The starting design is a 66-residue minibinder with two helices joined by a long loop. Its target is a DUF1579 domain-containing protein from Myxococcaceae.

Target sequence: MRSQPESPLSQRALELLRADGPLPALAESLSLFGRFIGAWDVDVAFFDATGKQTYRQPGEWSFSWVLDGRVIQDVLIYPNPEGLGASVGARRIGTSLRQFIPEQGTWRVVWMGATAGYLVSLVGRPVGDEIHIEGKDPDGKPLRWMFTAVTDDSFLWRGFMSEDGGSTYRLTQEMHARRGVHCT

Starting design: SREEREAIAAPLERILRELERQFNAVPEKHGTGIFGWPNDPEAAAQANALLAQIDVVYRAIRRLRA

Folding the sequences together gives this model.
Amino acid sequence: MRSQPESPLSQRALELLRADGPLPALAESLSLFGRFIGAWDVDVAFFDATGKQTYRQPGEWSFSWVLDGRVIQDVLIYPNPEGLGASVGARRIGTSLRQFIPEQGTWRVVWMGATAGYLVSLVGRPVGDEIHIEGKDPDGKPLRWMFTAVTDDSFLWRGFMSEDGGSTYRLTQEMHARRGVHCT
Amino acid sequence: SREEREAIAAPLERILRELERQFNAVPEKHGTGIFGWPNDPEAAAQANALLAQIDVVYRAIRRLRA
Repeated sequence: MRSQPESPLSQRALELLRADGPLPALAESLSLFGRFIGAWDVDVAFFDATGKQTYRQPGEWSFSWVLDGRVIQDVLIYPNPEGLGASVGARRIGTSLRQFIPEQGTWRVVWMGATAGYLVSLVGRPVGDEIHIEGKDPDGKPLRWMFTAVTDDSFLWRGFMSEDGGSTYRLTQEMHARRGVHCT
Repeated sequence: SREEREAIAAPLERILRELERQFNAVPEKHGTGIFGWPNDPEAAAQANALLAQIDVVYRAIRRLRA
């Protein structure tokens, strides 16, 4: 039970946003990202151009059905030390929306970083046992993101970026995820 | 007392806000990747140092207000 109830209008907006499951007509197609629904404890790591790790902190990554089950939305926060949270003034937060496009057989993915102000659009597709998500950053630099080593309760997310128009890619970020028993 | 603990916490709150201002200025000045972490290694080190200081002060305030 919350100690401070939200306003009726705030509660209604969240109720309209939230969905209990996939839109039934698309349920099989939506299972690609639907397998991530729930809360994940992540280790978030960043790397510089030489491959050196310049950041490693715990975070939280949670995925939910939204918009009548047509879209999956996630929220990523870091740092989140020991699940106790961090000062809001130092916490990074962002969200992605993931929508299957039946006509293309692919996914529209949008990332919005609320603390950094970046907005990027990407295309997601299955590649073998992985999920590959490709797009460009605001400067036109190619991005490749992927979910790899996926199991029911763990995965490795890797982010790559190109400085040379897509000829070579470097690792910029990893997230080592385990399904969060304490976050659920 | 609660009043005594709050008298200690208030100056720490000002320190926290200044540290947060400095921390958030690093990515604005030096640029970041998509996920908001500085690309420049020295800027990243500066941000890490500020984050560690923020964590100490933040936890102290929470302890006083527990």

The binder's loop settles Ile34 and Phe35 into an aromatic patch on the target's strands, around Trp111 and Trp145, while binder Trp37 rests against target Phe46 and Tyr55. Helix 1 makes hydrogen bonds through Glu20 and Asn24. Helix 2 runs from target Thr54 to the target loop carrying Leu84 and Ser87.

Nothing here is measured in a lab: both the structures and the verdicts on binding are computed.

## Variant 1: I34A

Q: How does predicted affinity change with I34A?

A: It falls. In the binder's loop, Ile34 nestles among target Trp111, Tyr118, Val120, Asp137 and Trp145. Alanine keeps the backbone hydrogen bond to Trp111 but gives up the packing, so a lone methyl group seems too small for this largely hydrophobic site.

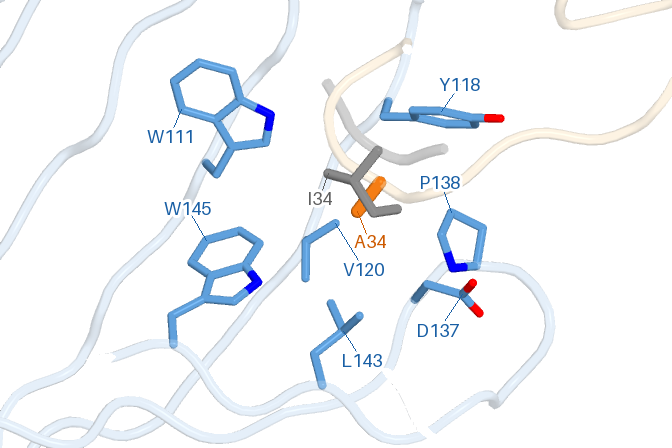
I34A beside target Trp111, Tyr118, Val120 and Trp145, with the old side chain in gray, the new one in orange and target residues in blue. Throughout, dashed lines are the polar contacts of just the one model drawn; the text counts only contacts that most of the models share.

## Variant 2: G36E/I54M/Y58N

Q: How does G36E/I54M/Y58N compare with the running best?

A: It is predicted to do far worse. Originally, loop residue Gly36 grazes target Tyr78, Arg92 and Ala116. On helix 2, Ile54 meets target Ala90, and Tyr58 covers target Ala86 and Ser87. The variant cannot be placed reliably on the target, so there are no new contacts to inspect, and no single substitution can be blamed.

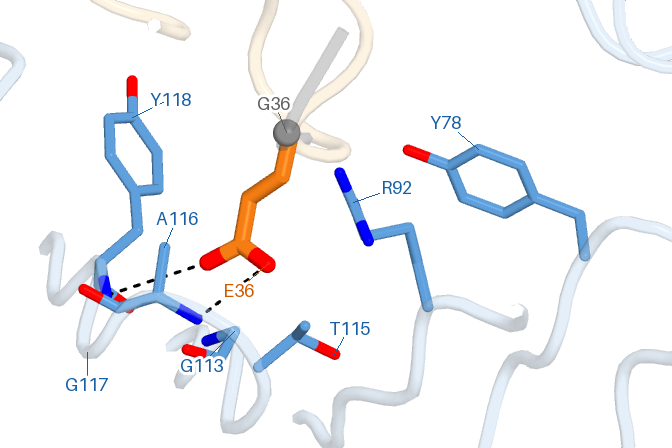
The G36E site, with target residues including Tyr78, Arg92, Ala116 and Tyr118.

## Variant 3: E20R

Q: True or false: E20R strengthens binding to the target?

A: False; predicted binding gets much weaker. On helix 1, Glu20 hydrogen-bonds to target Ser87 and lies against Gly89. With arginine, no trustworthy binding arrangement emerges. Swapping a negatively charged hydrogen-bond acceptor for a longer, positively charged donor plausibly disrupts this attachment point.

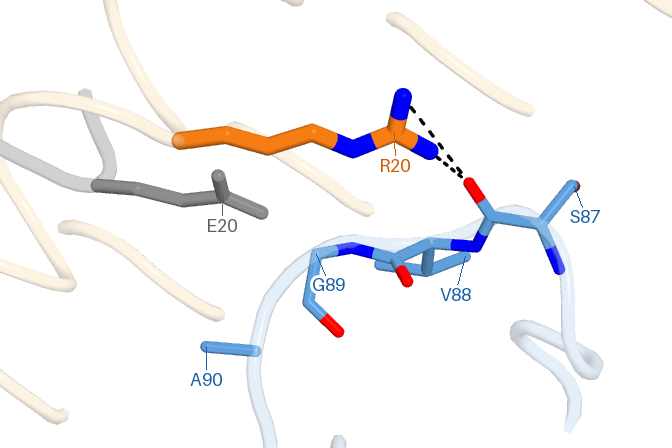
E20R alongside target Ser87, Val88, Gly89 and Ala90.

## Variant 4: F35D

Q: Does F35D make the binder stickier?

A: No, it is predicted to be less sticky. Loop residue Phe35 sits among target Phe46, Trp111, Trp145, Trp157 and Gln173. With aspartate, the binder docks differently, and the new residue forms a hydrogen bond with target Tyr78 and a salt bridge with Arg92. These polar contacts apparently cannot replace a ring tucked among other rings.

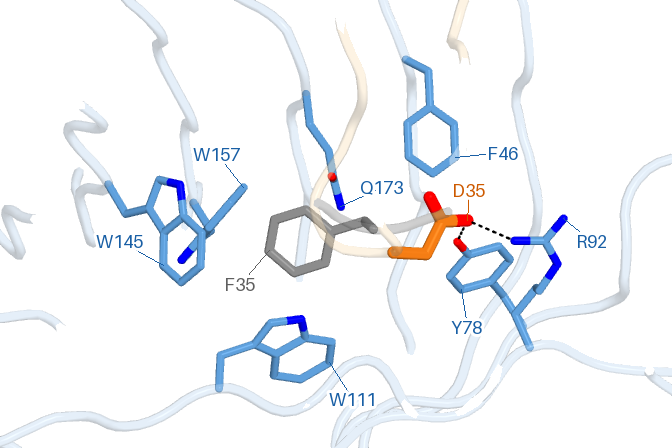
F35D amid target Phe46, Tyr78, Arg92, Trp111, Trp145 and Trp157.

## Variant 5: L51I

Q: Does L51I cost anything in binding?

A: Yes, some predicted binding is lost. On helix 2, Leu51 leans on target Pro79, whereas isoleucine only brushes target Tyr55. The two side chains are the same size, but isoleucine branches closer to the backbone, which may keep it from reaching the surface as well.

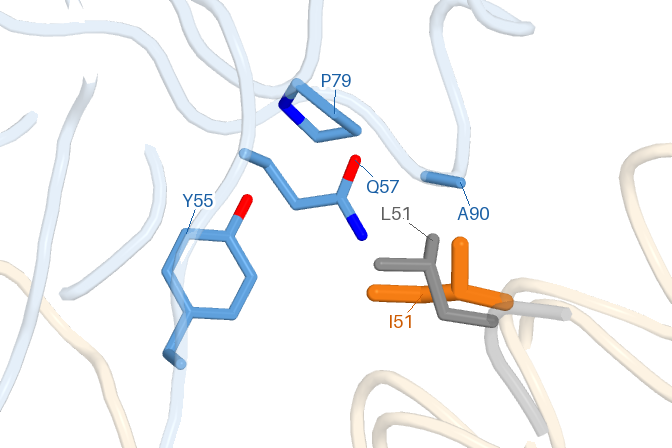
L51I near target Tyr55, Gln57, Pro79 and Ala90.

## Variant 6: P27L

Q: What does P27L do to binding?

A: It enhances predicted binding, and this variant becomes the running best. Position 27 on helix 1 makes only glancing contact with target Arg92, before and after. Elsewhere, binder Trp37 gains a hydrogen bond to target Thr54, while binder Phe23 loses its contact with Arg92.

The contacts at position 27 do not explain the gain. Proline lacks the backbone NH that helices use for hydrogen bonding, so leucine may let the helix and the following loop settle more favorably.

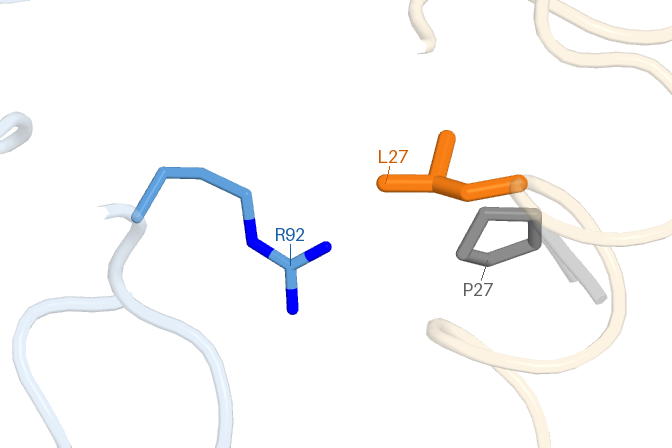
P27L next to target Arg92.

## Variant 7: D55R

Q: With P27L carried forward, what happens to predicted affinity with D55R?

A: It drops. Asp55 on helix 2 touches target Leu84, while arginine lies against Pro81 instead. Binder Tyr58 and Arg59 pick up contacts with target Gly85 and Leu84, respectively, but the design still comes out behind. A long, positive side chain at position 55 may fit this target loop less well than a short acid.

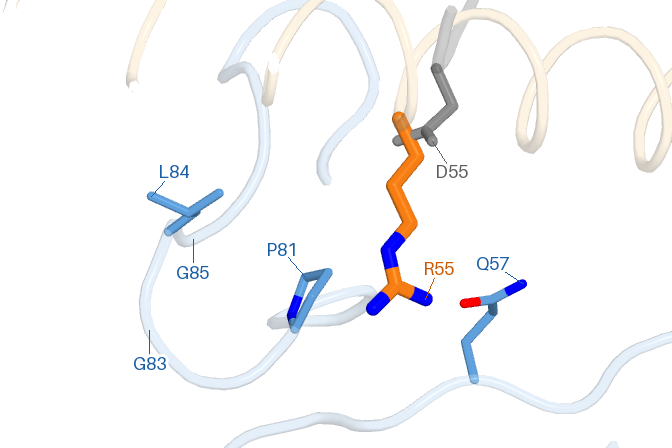
D55R by target Gln57, Pro81, Leu84 and Gly85.

## Variant 8: E20L

Q: How does E20L measure up against the running best?

A: It is predicted to fall far short. Leucine keeps helix 1 in touch with target Gly89 and adds Ala90, but cannot make glutamate's hydrogen bond to Ser87. New contacts from binder Phe35 to target Tyr78 and from binder Asn39 to target Arg170 do not rescue it. Together with E20R, this suggests that position 20 needs more than bulk.

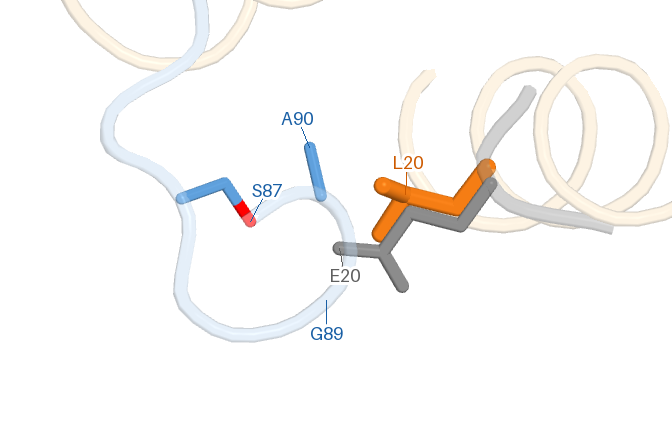
E20L with target Ser87, Gly89 and Ala90.

## Variant 9: L51T/D55M/R62K

Q: True or false: L51T/D55M/R62K tightens binding?

A: False; modelled binding weakens. All three substitutions lie on helix 2. Leu51, which rests on target Tyr55 in the running best, becomes a threonine touching Gln57. Position 55 moves from target Leu84 to Pro79. Lys62 hydrogen-bonds to the backbone of target Glu82, where arginine only skimmed Pro81.

Other contacts appear farther away, but binder Trp37 loses its hydrogen bond to target Thr54. With so much changing together, the cause cannot be isolated.

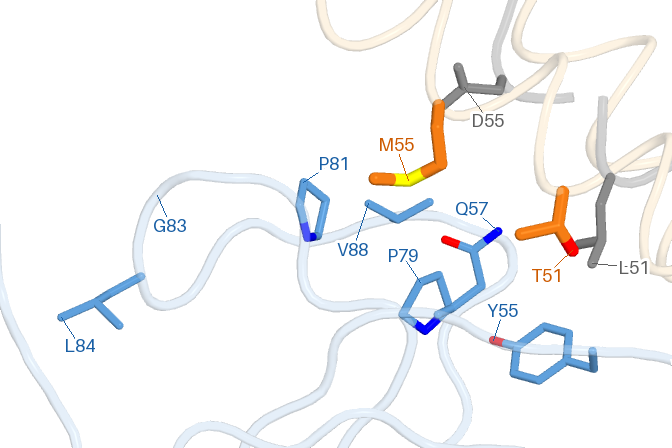
L51T and D55M among target Tyr55, Gln57, Pro79 and Leu84.

## Variant 10: I34L/W37F/N39D

Q: Is the binder stickier with I34L/W37F/N39D?

A: No, this reworked loop is expected to stick less well. Leu34 keeps target Trp145 but trades Tyr118 and Val120 for Trp157 and Gln173. Phe37 still meets target Phe46 and Tyr55, but it lacks tryptophan's ring NH and loses the hydrogen bond to Thr54. Asp39 replaces a loosely engaged asparagine, touching target Asp48 and forming a salt bridge with Arg170. The losses may outweigh that new bridge, though the individual effects cannot be separated.

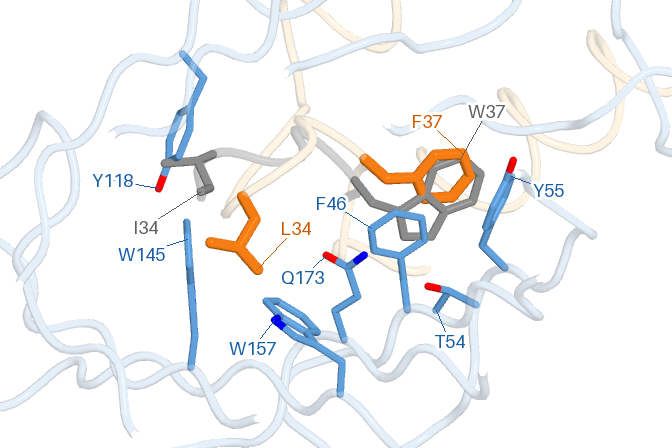
I34L and W37F against target Phe46, Thr54, Tyr55, Tyr118, Trp145 and Trp157.

## Variant 11: E20M

Q: Is there a binding cost to E20M?

A: Yes, computed binding declines. Methionine on helix 1 contacts target Val88 in place of Ser87 and Gly89, and the binder shifts. Its Asn24 loses the hydrogen bond to the Gly89 backbone, and its Ile34 leaves target Tyr118 and Val120, although Phe35 finds extra contacts. The penalty is milder than with arginine or leucine, but it again points to the value of glutamate's bond to Ser87.

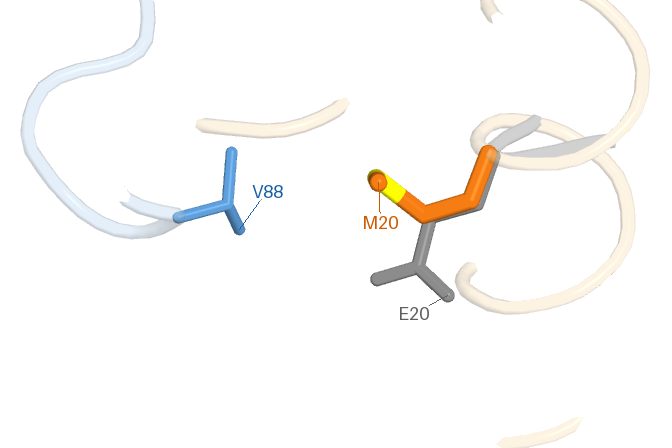
E20M near target Val88, with the old binder superimposed on the new pose.

## Variant 12: N48D

Q: What effect does N48D have on binding?

A: It severely impairs predicted binding. Asn48 on helix 2 hydrogen-bonds to the backbone of target Thr54, while aspartate hardly engages Thr54 or Tyr55. The shapes are nearly identical, so chemistry is the likely cause: an amide can donate a hydrogen bond to a backbone carbonyl, and a carboxylate cannot.

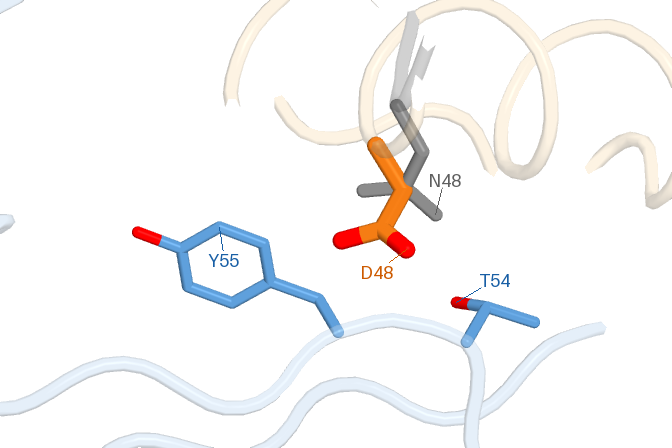
N48D beside target Thr54 and Tyr55.

## Variant 13: G36Q/N39K/D40S

Q: How does predicted affinity respond to G36Q/N39K/D40S?

A: It rises, and these loop substitutions join P27L in the running best. Gly36 had no consistent partner, but glutamine reaches target Ala116 and Tyr118. Where Asn39 only brushed the surface, Lys39 lies against target Ala49, makes a backbone-to-backbone hydrogen bond with it, and forms a salt bridge with target Glu163. Position 40 has no stable target contact in either form.

On helix 2, Ile54 now touches target Gly85, and Asp55 hydrogen-bonds to that glycine's backbone. The broader interface probably explains the gain, with the credit belonging to the three substitutions as a set.

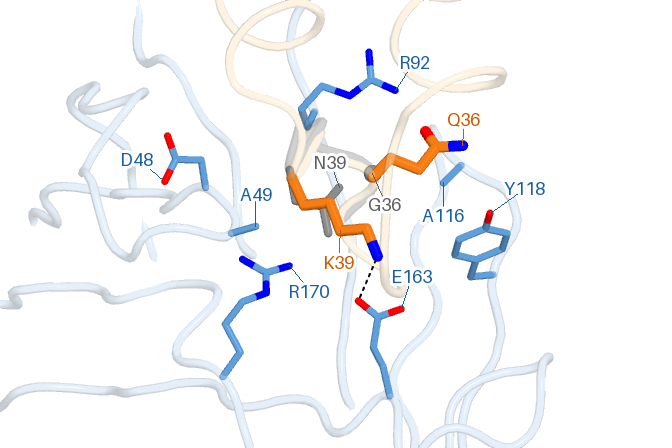
N39K and G36Q with target residues including Ala49, Ala116, Tyr118 and Glu163.

## Variant 14: D55E

Q: How does D55E fare against the running best?

A: It is predicted to underperform. Glutamate keeps the charge at this helix 2 position but adds a methylene group. It meets target Pro81, giving up both Leu84 and the hydrogen bond to Gly85, which suggests that length matters here.

Elsewhere, binder Thr32 gains hydrogen bonding to target Tyr118, and binder Ile34 swaps packing against target Trp111 for a backbone hydrogen bond. Binder Leu16 loses touch with target Ser87, and binder Trp37 loses its bond to target Thr54.

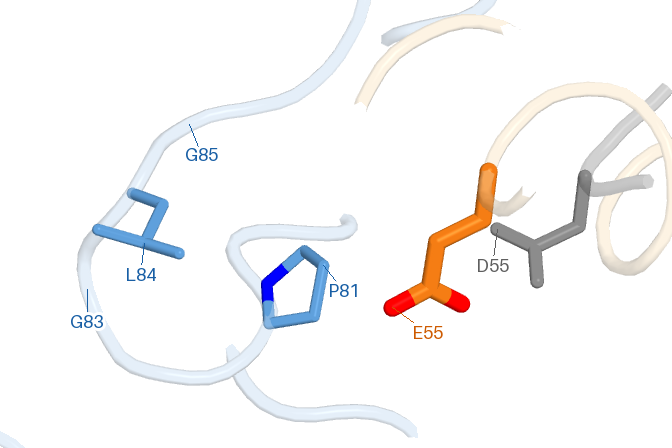
D55E alongside target Pro81, Gly83, Leu84 and Gly85.

## Variant 15: P11E

Q: True or false: P11E improves binding?

A: False; predicted binding is far weaker. Neither proline nor glutamate at this helix 1 position makes lasting contact with the target. The changes at binder Leu16, Thr32, Ile34 and Trp37 repeat those seen with D55E, so they are not specific to this substitution. The contacts leave the size of the loss unexplained.

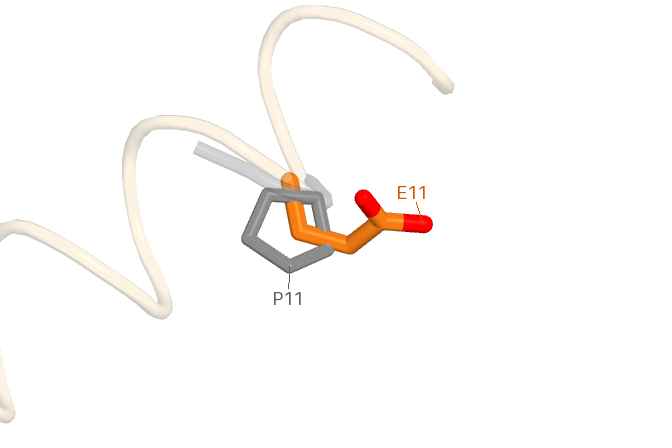
P11E, with the old binder superimposed on the new pose and no target residue near enough to draw.

## Variant 16: D55N

Q: Does D55N help the binder stick to the target?

A: No, it is predicted to be much less sticky. Asparagine on helix 2 loses target Leu84 and the hydrogen bond to Gly85, and only grazes Gln57, Pro79 and Pro81. The distant changes seen with D55E recur. Since asparagine preserves size and glutamate preserves charge, yet both do worse, this position seems to need the two properties together.

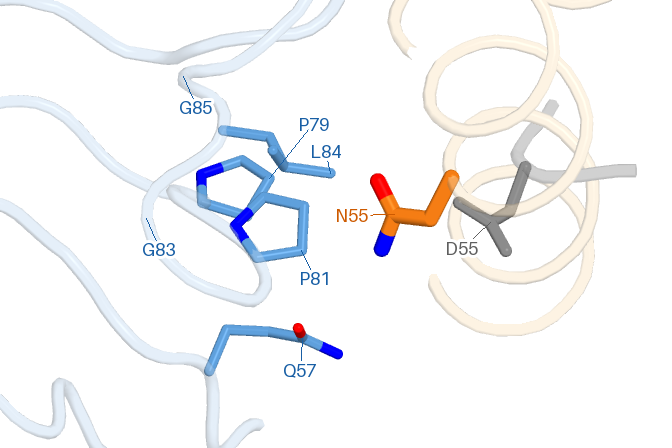
D55N among target Gln57, Pro79, Pro81, Leu84 and Gly85.

## What this target wants

The best design overall carries P27L/G36Q/N39K/D40S. It is predicted to bind far better than the starting design, and its interface is modelled with confidence.

Final design: SREEREAIAAPLERILRELERQFNAVLEKHGTGIFQWPKSPEAAAQANALLAQIDVVYRAIRRLRA

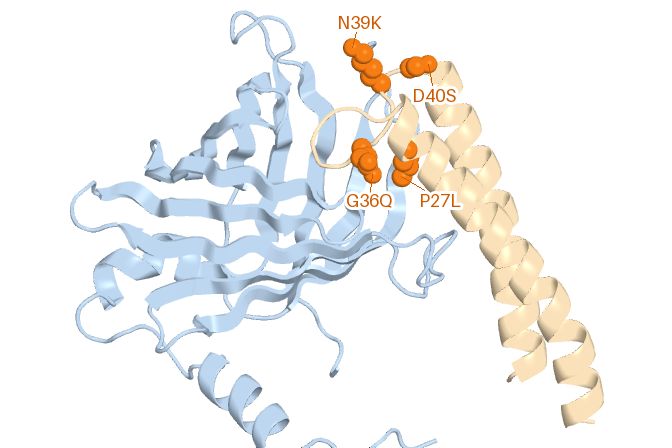
The whole final complex, with the target in pale blue, the binder in pale orange and side chains that differ from the start as orange spheres.

At the center, the predictions favor large hydrophobic side chains on the binder's loop: Ile34 and Phe35 against target Trp111 and Trp145, and Trp37 against target Phe46 and Tyr55, with a hydrogen bond to Thr54. They also favor Gln36, Lys39 and Ser40 as a group, which extends the loop's reach to target Ala116, Ala49 and Glu163.

On the binder's helices, they favor closely matched polar groups: Glu20 for target Ser87, the Asn48 amide for the Thr54 backbone, and the short acid Asp55 for the Gly85 backbone. Leucine is preferred at binder positions 27 and 51, and proline over glutamate at 11, though direct contacts do not explain the preferences at 11 and 27.

The predictions argue against shrinking Ile34 to alanine, putting an acid in place of Phe35, or making position 20 hydrophobic or positive. They also caution against assuming that a similar side chain will serve, since L51I, N48D, D55E and D55N all look conservative and all weaken predicted binding.